The target is an extracellular solute-binding protein of family 3 from Shewanella, and the sequence used here may be one domain of it. Proteins of this family typically capture small molecules outside the cell membrane and hand them to a transporter.

Target sequence: MQAVKIGLVLILFSWPTFAVQTQTICQAPLHVAYNDWPPYSWSDEVGEPLGLDVDLLKAFARRVGCVLEFDKMPARRSHQLMHLGKVDIMMGASKTAEREEYAHFSVPYRLEQVGLFSIDNGGVVSLGSWQQVLDSSLKLLVPQAGWYGEAYESSKRSLAMHNQLVESPDLLKSVQMLSRGRAELAIGDALSLPFIASQHEKVHLFRHPLRLTESDIHLMFSRATFDEARVRAFNDAIRGAAEDGEIASLLLKWEQISLSRIEGVSQKSRGSDEPIWILAD

The site mixes greasy and charged surface. One helix offers Asp236, Ile238, Arg239, Ala242 and Glu243, with Ile247, Ala248 and Leu251 further along. Beside it runs a stretch from Val107 and Pro108 through Tyr109, Arg110 and Leu111, and a third patch is made by Ile278, Leu279 and Asp281. Positive Arg239 therefore sits close to two acids, Asp236 and Glu243, so where a binder places its charges matters as much as where it places its nonpolar side chains.

The binder is a minibinder of 64 residues, built from helices.

Starting binder sequence: MTFEEFFREGKRLEDEGDTAALAELADAHFMFYLRYAVLRNRRRRAKAAGVDGDDNDLDSWLRA

This is the structural model for those sequences.
């Protein structure tokens, strides 16, 4: 079989550098734990993972050259397994000091935003401040046990005194009450609330310009299975996807899906092709 | 920092080829960098299609 000549080995000198980098990054499929959080992540009817975070992570892993295996499980179990090195990646994570003890965090790859919404019936008056919400006398649905920023917390007592607060157990109930006219406004996650509205109640929401909370969202990588080189490779993939517009395209895709009346039907936009998230200035 | 301030600094760093400093700026202001990248790509497509404009002028990027 072939005589490997010293000259061919010298020609391949640059190849060992490339091969070492490839071999170090991914040797086996990476285990990704997720739970149901539509439209960020969930499972279709045949158990295949889908959602914005799934699409984003697949794009990053493709750029790195890694294969993913997605495993649905409760969040508490995911964190325990990551601590043990049995889960490699979690998506959609807020960075905390406790989590940094067992995980590396990526650079940011998206925001989590909370928005103010009403049913879009063509006559909606934009609300840009909590004083305007107070002055409107409109009722506001707030999912219980949430934190929606210091400005909301400062307004909360005044809203309650005006009989403007309506608590709901979750986003689905908020949408149901909104669609049934039990309130005119709802706060919630800027993708989940419109998505639930279009999928479950077949209504289109208008997002008001009022600023609520936003925070950076990261990947979590197990400290037991990720070295610094692998973390850097995913950070480079995230930065590359940001630079060439792939992240923005996926954000726009899922924002448009979340604002549509019916999943998979022709999109309805509010007259702009730009994702709402890029107007946050 | 405003987006206009981000644009000026990001464009300066990009034109100078300071990719490390641009990456640090982008990481610190992730949403501004996403908007910057969208507008840059839009402007590049418009320029390739023959649309006039000044690549150093934010208004040219916004109109693209």
């Amino acid at each position: 079989m072939q005589a490997v000549k010293i000259g061919l080995v010298l020609i391949l000198f640059s190849w060992p550098t490339f091969a070492v980098q490839t071999q170090t990054i991914c040797q086996a499929p990476l285990h990704v734990a997720y739970n149901d959080w539509p439209p960020y992540s969930w499972s279709d009817e045949v158990g295949e993972p889908l959602g914005l975070d799934v699409d984003l992570l697949k794009a990053f892993a493709r750029r790195v050259g890694c294969v993913l295996e997605f495993d649905k499980m409760p969040a508490r179990r995911s964190h325990q397994l990551m601590h043990l090195g049995k889960v490699d990646i979690m998506m959609g994570a807020s960075k905390t000091a406790e989590r940094e003890e067992y995980a590396h965090f990526s650079v940011p790859y998206r925001l989590e935003q909370v928005g103010l919404f009403s049913i879009d019936n063509g006559g909606v008056v934009s609300l840009g401040s909590w004083q305007q919400v107070l002055d409107s006398s409109l009722k506001l649905l707030v999912p219980q046990a949430g934190w929606y920023g210091e400005a909301y917390e400062s307004s909360k007592r005044s809203l309650a005194m005006h009989n403007q607060l309506v608590e709901s157990p979750d986003l689905l109930k908020s949408v149901q009450m909104l669609s049934r006219g039990r309130a005119e406004l709802a706060i919630g996650d800027a993708l989940s609330l419109p998505f639930i509205a279009s999928q479950h109640e077949k209504v289109h929401l208008f997002r008001h310009p009022l600023r609520l909370t936003e925070s950076d969202i990261h990947l979590m990588f197990s400290r037991a299975t990720f070295d610094e080189a692998r973390v850097r490779a995913f950070n480079d993939a995230i930065r590359g996807a940001a630079e060439d517009g792939e992240i923005a395209s996926l954000l726009l895709k899922w924002e448009q899906i979340s604002l549509s009346r019916i999943e998979g039907v022709s999109q309805k936009s509010r007259g702009s092709d730009e994702p709402i998230w890029i107007l946050a200035d | 920092m405003t987006f206009e301030e981000f644009f000026r600094e990001g464009k300066r760093l990009e034109d100078e080829g300071d990719t490390a400093a641009l990456a640090e700026l982008a990481d610190a202001h992730f949403m501004f960098y996403l908007r910057y990248a969208v507008l840059r790509n839009r402007r590049r497509r418009a320029k390739a299609a023959g649309v006039d404009g000044d690549d150093n002028d934010l208004d040219s990027w916004l109109r693209a």

Its third helix does most of the work. Phe30, Met31, Tyr33, Leu34, Arg35 and Ala37 all face the target, while Asp27, on the second helix, pairs with the target's Arg239. Everything that follows, structures and verdicts alike, is computed from predicted complexes, and nothing has been measured at the bench. Each trial edits the best design so far, called the reference.

The first trial is Ala23Glu, on the binder's second helix. Ala23 sits near the target's Arg239 but makes only glancing contact with it. With the edit, the modelled interaction gets stronger, and Glu23 is carried forward into the reference. The new side chain lies against Arg239 and forms a salt bridge with it. The likely reason is simple: a longer, negatively charged side chain suits a positive neighbor that alanine could hardly engage.

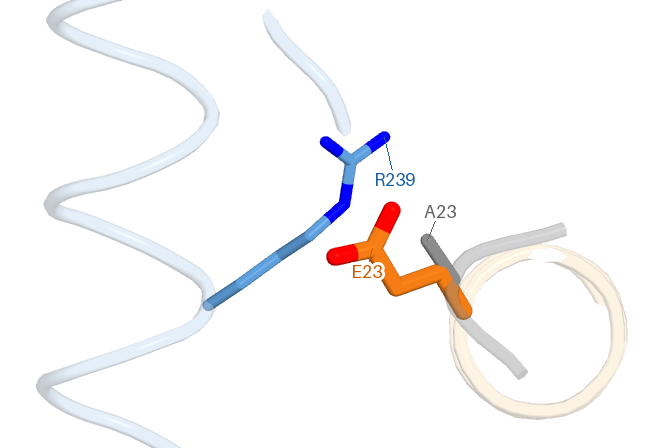
Ala23Glu on the binder, with the old side chain in gray, the new one in orange and the target's Arg239 in blue. These views use one predicted model apiece and draw its polar contacts as dashes; the description keeps to bonds found in a majority of the models.

The second trial is Phe30Met, at the start of the third helix. In the reference, Phe30 rests on the target's Pro108, Tyr109, Arg110 and Ala242. The edit brings another predicted gain, and Met30 joins the reference. Methionine settles on Val107, Pro108, Ile238 and Arg239 instead, while the neighboring Met31 takes up contacts with Pro108, Tyr109 and Arg110 and lets go of Trp277. A flexible, unbranched nonpolar side chain may simply fit this spot better than a rigid ring.

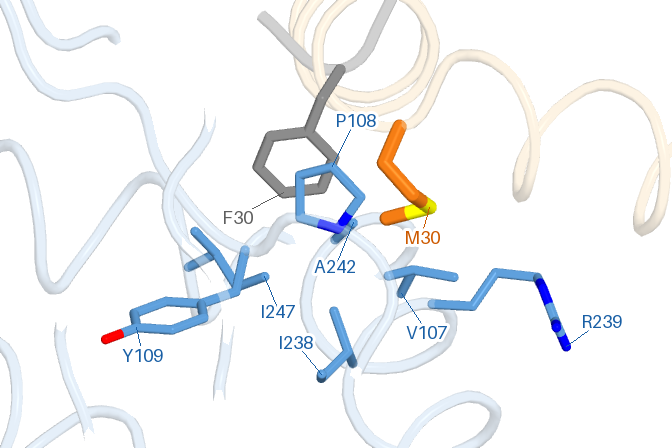
Phe30Met on the binder, near the target's Val107, Pro108, Tyr109, Ile238, Arg239, Ala242 and Ile247.

Next comes Arg35Gln, midway along the third helix, where Arg35 lies against the target's Ile278. This time the modelled interaction gets weaker, and arginine stays. Gln35 only grazes Ile278, and a salt bridge elsewhere, between the binder's Arg45 and the target's Asp273, disappears as well. Glutamine is shorter and carries no charge, which probably costs contact in a region that also holds the acidic Asp281.

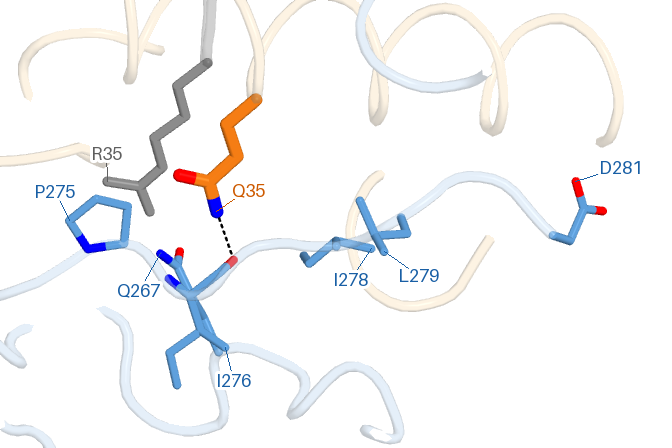
Arg35Gln on the binder, near the target's Gln267, Pro275, Ile276, Ile278, Leu279 and Asp281.

The fourth trial makes two edits, Met31Ile and Leu62Lys. Met31 covers the target's Pro108, Tyr109, Arg110 and Leu111, whereas Leu62, on the fourth helix, has no steady contact with the target. The pair gives a predicted gain, and both edits are carried forward. Ile31 keeps Pro108, Arg110 and Leu111 but gives up Tyr109, and Lys62 still touches nothing steadily. Elsewhere, Asn41 loses a hydrogen bond to the backbone of Glu243, and the binder's Asp27 now sits near the target's Asp236, a pairing of like charges. On paper these changes look like losses, so the contacts do not explain the gain, nor can it be assigned to either edit.

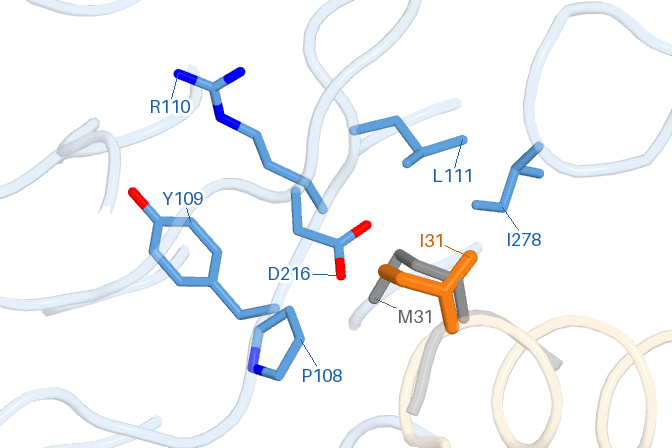
Met31Ile on the binder, near the target's Pro108, Tyr109, Arg110, Leu111, Asp216 and Ile278.

Trial five returns to position 35 with Arg35Tyr. In the current reference, the Arg35 side chain hydrogen-bonds to the backbone of the target's Ile278 and lies against Asp281. The outcome is a large predicted loss, and the reference is unchanged. Tyr35 is hardly idle: it hydrogen-bonds to Glu274 and packs against Glu274, Ile278 and Leu279. What it cannot supply is a positive charge near Asp281, and glutamine at this position lacked that too, so the missing charge is a reasonable suspect.

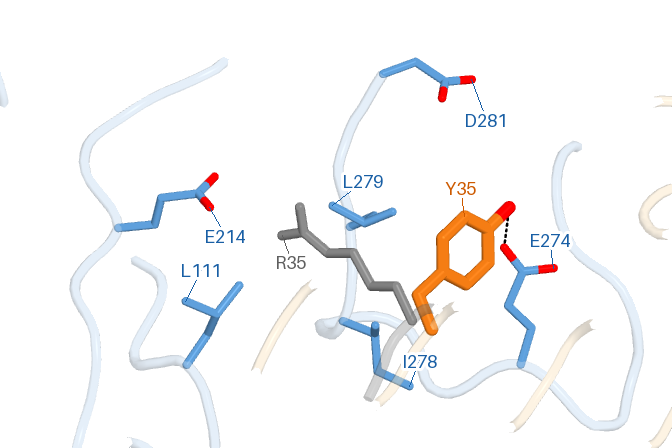
Arg35Tyr on the binder, near the target's Leu111, Glu214, Glu274, Ile278, Leu279 and Asp281.

Trial six pairs Glu23Asp with Arg42Leu. Glu23 holds its salt bridge to the target's Arg239, and Arg42, further down the third helix, makes only slight contact with Leu279. Together the edits make the modelled interaction much weaker, and neither is kept. The whole binder shifts on the target. Leu42 finds Leu252, but Asp23 no longer reaches Arg239 and instead lies near Glu243, where like charges repel. Ala26 loses Arg239 and Met30 loses Ile238. Aspartate's shorter side chain may be part of the trouble, though the trial cannot separate it from the edit at position 42.

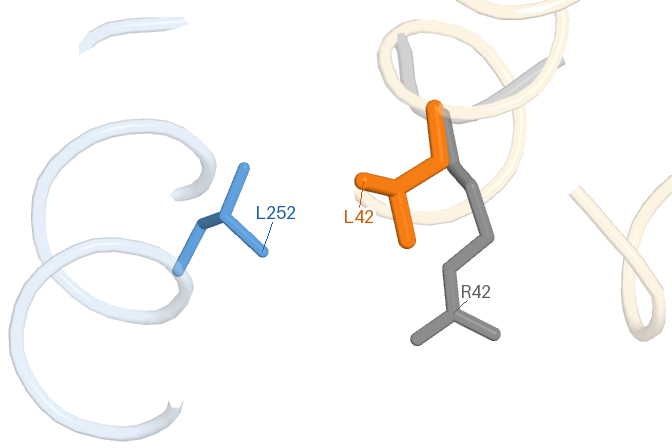
Arg42Leu on the binder, with the old binder laid onto the new pose, near the target's Leu252.

Trial seven changes two neighbors, Ala37Ile and Val38Lys. Ala37 packs against the target's Glu243, while Val38 has slight contact with Ala248 and Leu279. The prediction is a large loss, so alanine and valine remain. Ile37 still lies on Glu243, and Lys38 reaches Glu274 and Leu279, a match of opposite charges that might have been expected to help. The one contact lost is between Tyr33 and Arg239. That seems a thin explanation for so large a drop, and the cause stays open.

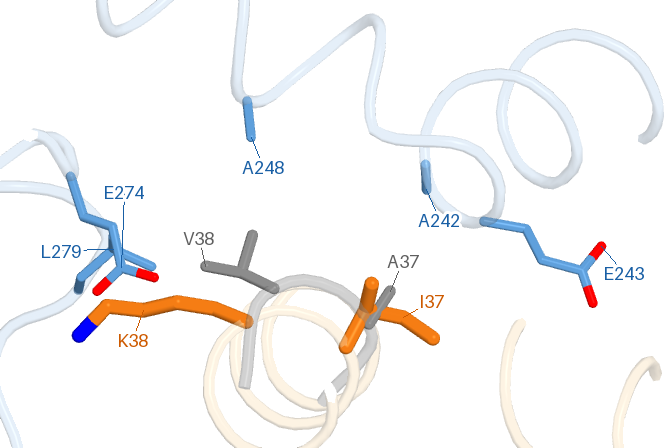
Ala37Ile and Val38Lys on the binder, near the target's Ala242, Glu243, Ala248, Glu274 and Leu279.

Trial eight combines Glu23Ile with the same Ala37Ile. Again, Glu23 is salt-bridged to Arg239 and Ala37 sits on Glu243. Here the predicted strength is essentially unchanged, and the reference stands. Ile23 still packs on Arg239 but has no charge to pair with it, and Ile37 keeps Glu243. Tyr33 gains a hydrogen bond to Glu243, while Ala26 loses Arg239 and Met30 loses Ile238. Gains and losses may roughly cancel. The result also shows that isoleucine at position 37 can be tolerated, at least in this pairing, which casts some suspicion on Val38Lys in the trial before.

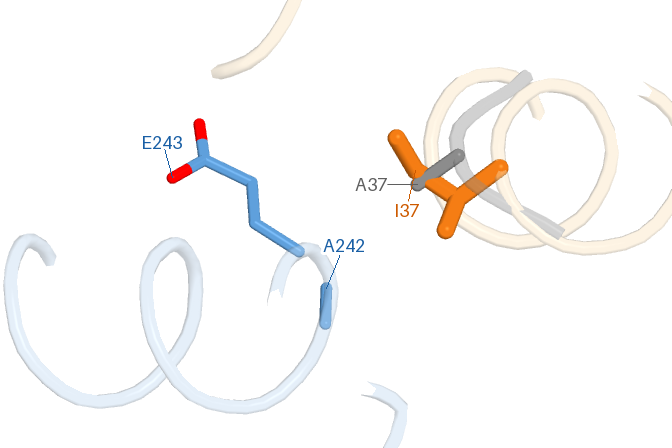
Ala37Ile on the binder, near the target's Ala242 and Glu243.

Trial nine tests Ile31Gly together with Gly50Ser. Ile31 lies on the target's Pro108, Arg110 and Leu111, and Gly50 is in a loop without steady target contact. The result is a large predicted loss, and both edits are dropped. The model no longer places the binder with confidence, so there are no new contacts worth reading. Glycine has no side chain to cover the nonpolar surface and tends to loosen a helix, which makes it the likelier culprit, though the trial does not isolate it.

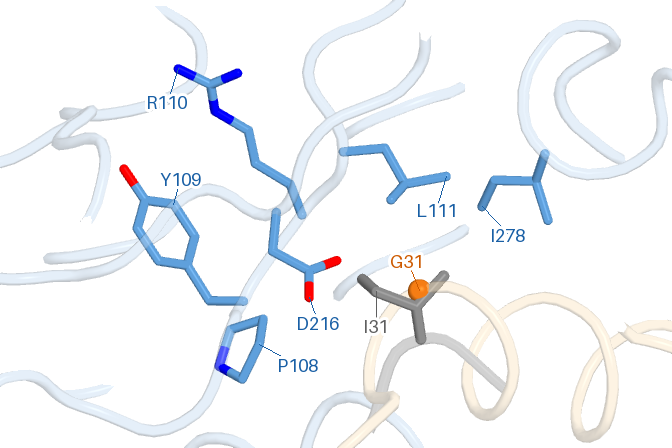
Ile31Gly on the binder, near the target's Pro108, Tyr109, Arg110, Leu111, Asp216 and Ile278.

Trial ten is Leu34His. Leu34 nestles against the target's Ala242, Ile247 and Ile278, a wholly nonpolar trio. The modelled interaction gets much weaker, and leucine keeps its place. Yet His34 touches the same three residues, and the binder's Arg40 even gains a salt bridge with Glu243. The list of contacts barely registers the damage, but a more polar ring pressed against greasy neighbors is a plausible source of it.

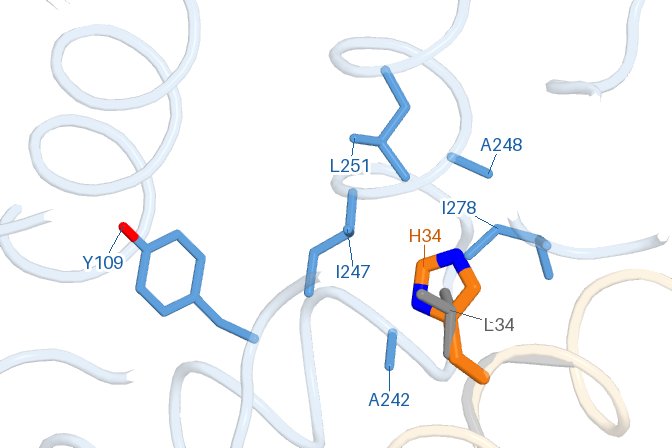
Leu34His on the binder, near the target's Tyr109, Ala242, Ile247, Ala248, Leu251 and Ile278.

In trial eleven the edit is Phe32Leu. Phe32 has no steady contact with the target in the reference. The prediction hardly moves, and phenylalanine is retained. Leu32 makes no steady contact either, although the binder's Leu39 picks up Leu279. A swap between two nonpolar side chains away from the interface would be expected to matter little.

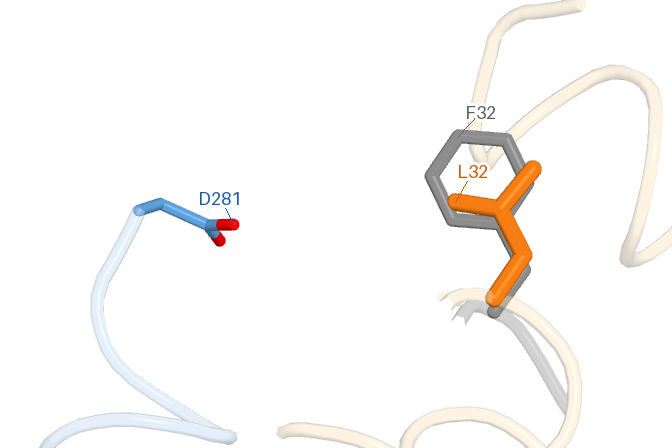
Phe32Leu on the binder, near the target's Asp281.

Trial twelve brings Ile31Trp and Tyr33His together. Ile31 covers Pro108, Arg110 and Leu111, and Tyr33 spans the target's Arg239, Ala242 and Glu243. The pair produces a large predicted loss and goes no further. Trp31 turns to Leu111, Leu251, Trp277 and Ile278, leaving Pro108 and Arg110. His33 hydrogen-bonds to Glu243 and keeps Ala242 but loses Arg239. Nearby, Ala26 also loses Arg239, and Glu23 now sits close to Asp236, like charge to like. Tryptophan's bulk may disturb the fit, but either edit could be responsible.

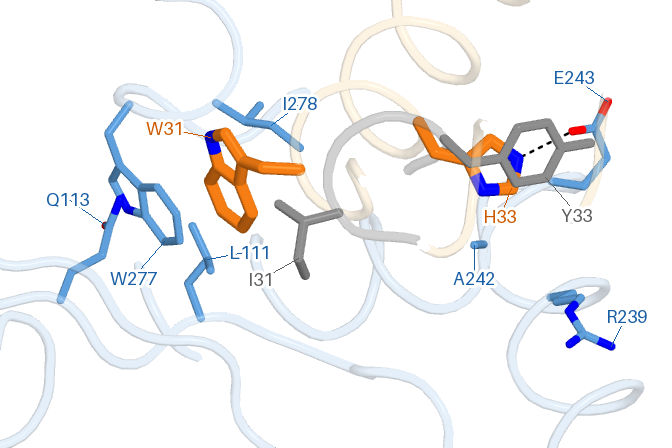
Ile31Trp and Tyr33His on the binder, near the target's Leu111, Gln113, Arg239, Ala242, Glu243, Trp277 and Ile278.

Trial thirteen puts a smaller ring at the same place, Ile31Phe, alongside Arg42Asn. Ile31 has the contacts just described, and Arg42 only brushes Leu279. Once more the modelled interaction weakens greatly, and the reference holds. Phe31 packs on Arg110, Leu111, Trp277 and Ile278 but leaves Pro108, while Asn42 scarcely meets Glu274. Met30 loses Val107 and Ala26 loses Arg239. An aromatic ring may be too bulky here, with the caution that position 42 changed too.

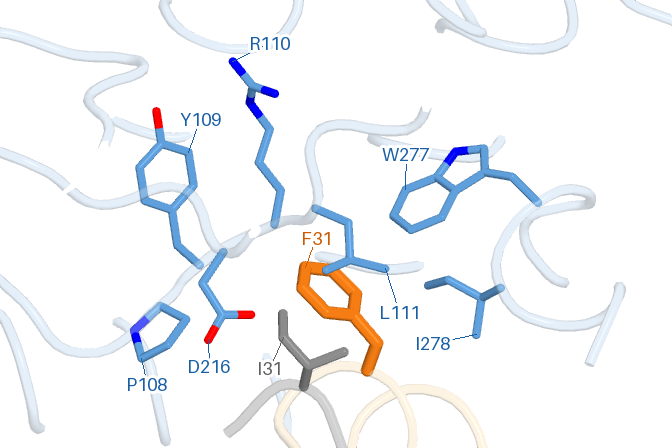
Ile31Phe on the binder, near the target's Pro108, Tyr109, Arg110, Leu111, Asp216, Trp277 and Ile278.

Trial fourteen is Tyr33Lys, on its own. Tyr33 lies across Arg239, Ala242 and Glu243. The edit brings a large predicted loss, and tyrosine stays. The binder no longer has a trustworthy predicted position, so Lys33 has no contacts to interpret. Replacing an aromatic ring with a positive charge close to Arg239 is a likely cause.

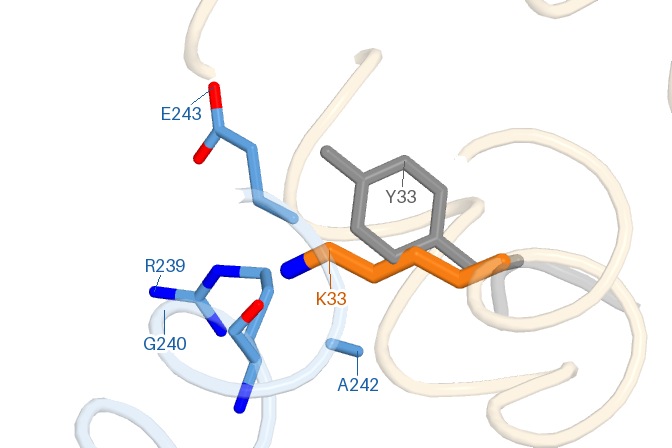
Tyr33Lys on the binder, with the variant laid onto the earlier design's pose, near the target's Arg239, Gly240, Ala242 and Glu243.

The best design overall is therefore the reference set in trial four, carrying Ala23Glu, Phe30Met, Met31Ile and Leu62Lys. Its modelled interaction is far stronger than that of the starting binder, and its predicted interface is confident.

Final binder sequence: MTFEEFFREGKRLEDEGDTAALEELADAHMIFYLRYAVLRNRRRRAKAAGVDGDDNDLDSWKRA

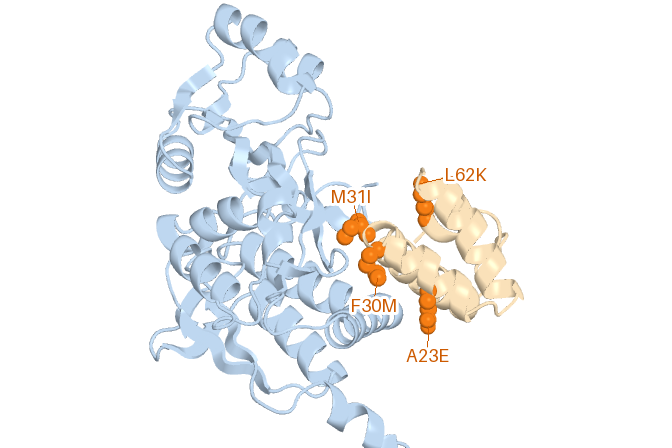
The whole final complex, with the target in pale blue, the binder in pale orange and the side chains that differ from the start as orange spheres.

What does this target want from a binder? The predictions favor a negative side chain facing Arg239. Glutamate at position 23 beats alanine there, and Asp27 also pairs with Arg239, although isoleucine at 23 held even when combined with Ala37Ile. Around Pro108 they favor slim, flexible or branched nonpolar side chains: methionine at position 30 rather than phenylalanine, and isoleucine at 31. Glycine, tryptophan and phenylalanine at 31 all came with large losses, though each was tested beside a second edit.

Position 33 calls for tyrosine. Lysine fails there alone, and histidine fails in company. Position 34 needs a nonpolar leucine against Ala242, Ile247 and Ile278, and position 35 needs arginine, whose charge and reach neither glutamine nor tyrosine replaces. Position 32 is forgiving, at least between phenylalanine and leucine. The things to avoid are polar side chains against the greasy patch, a positive charge beside Arg239, and the loss of the arginine near Asp281. Lysine at position 38 also deserves caution, though its effect was never isolated. New contacts alone are a poor guide, since several edits gained them and still lost predicted strength.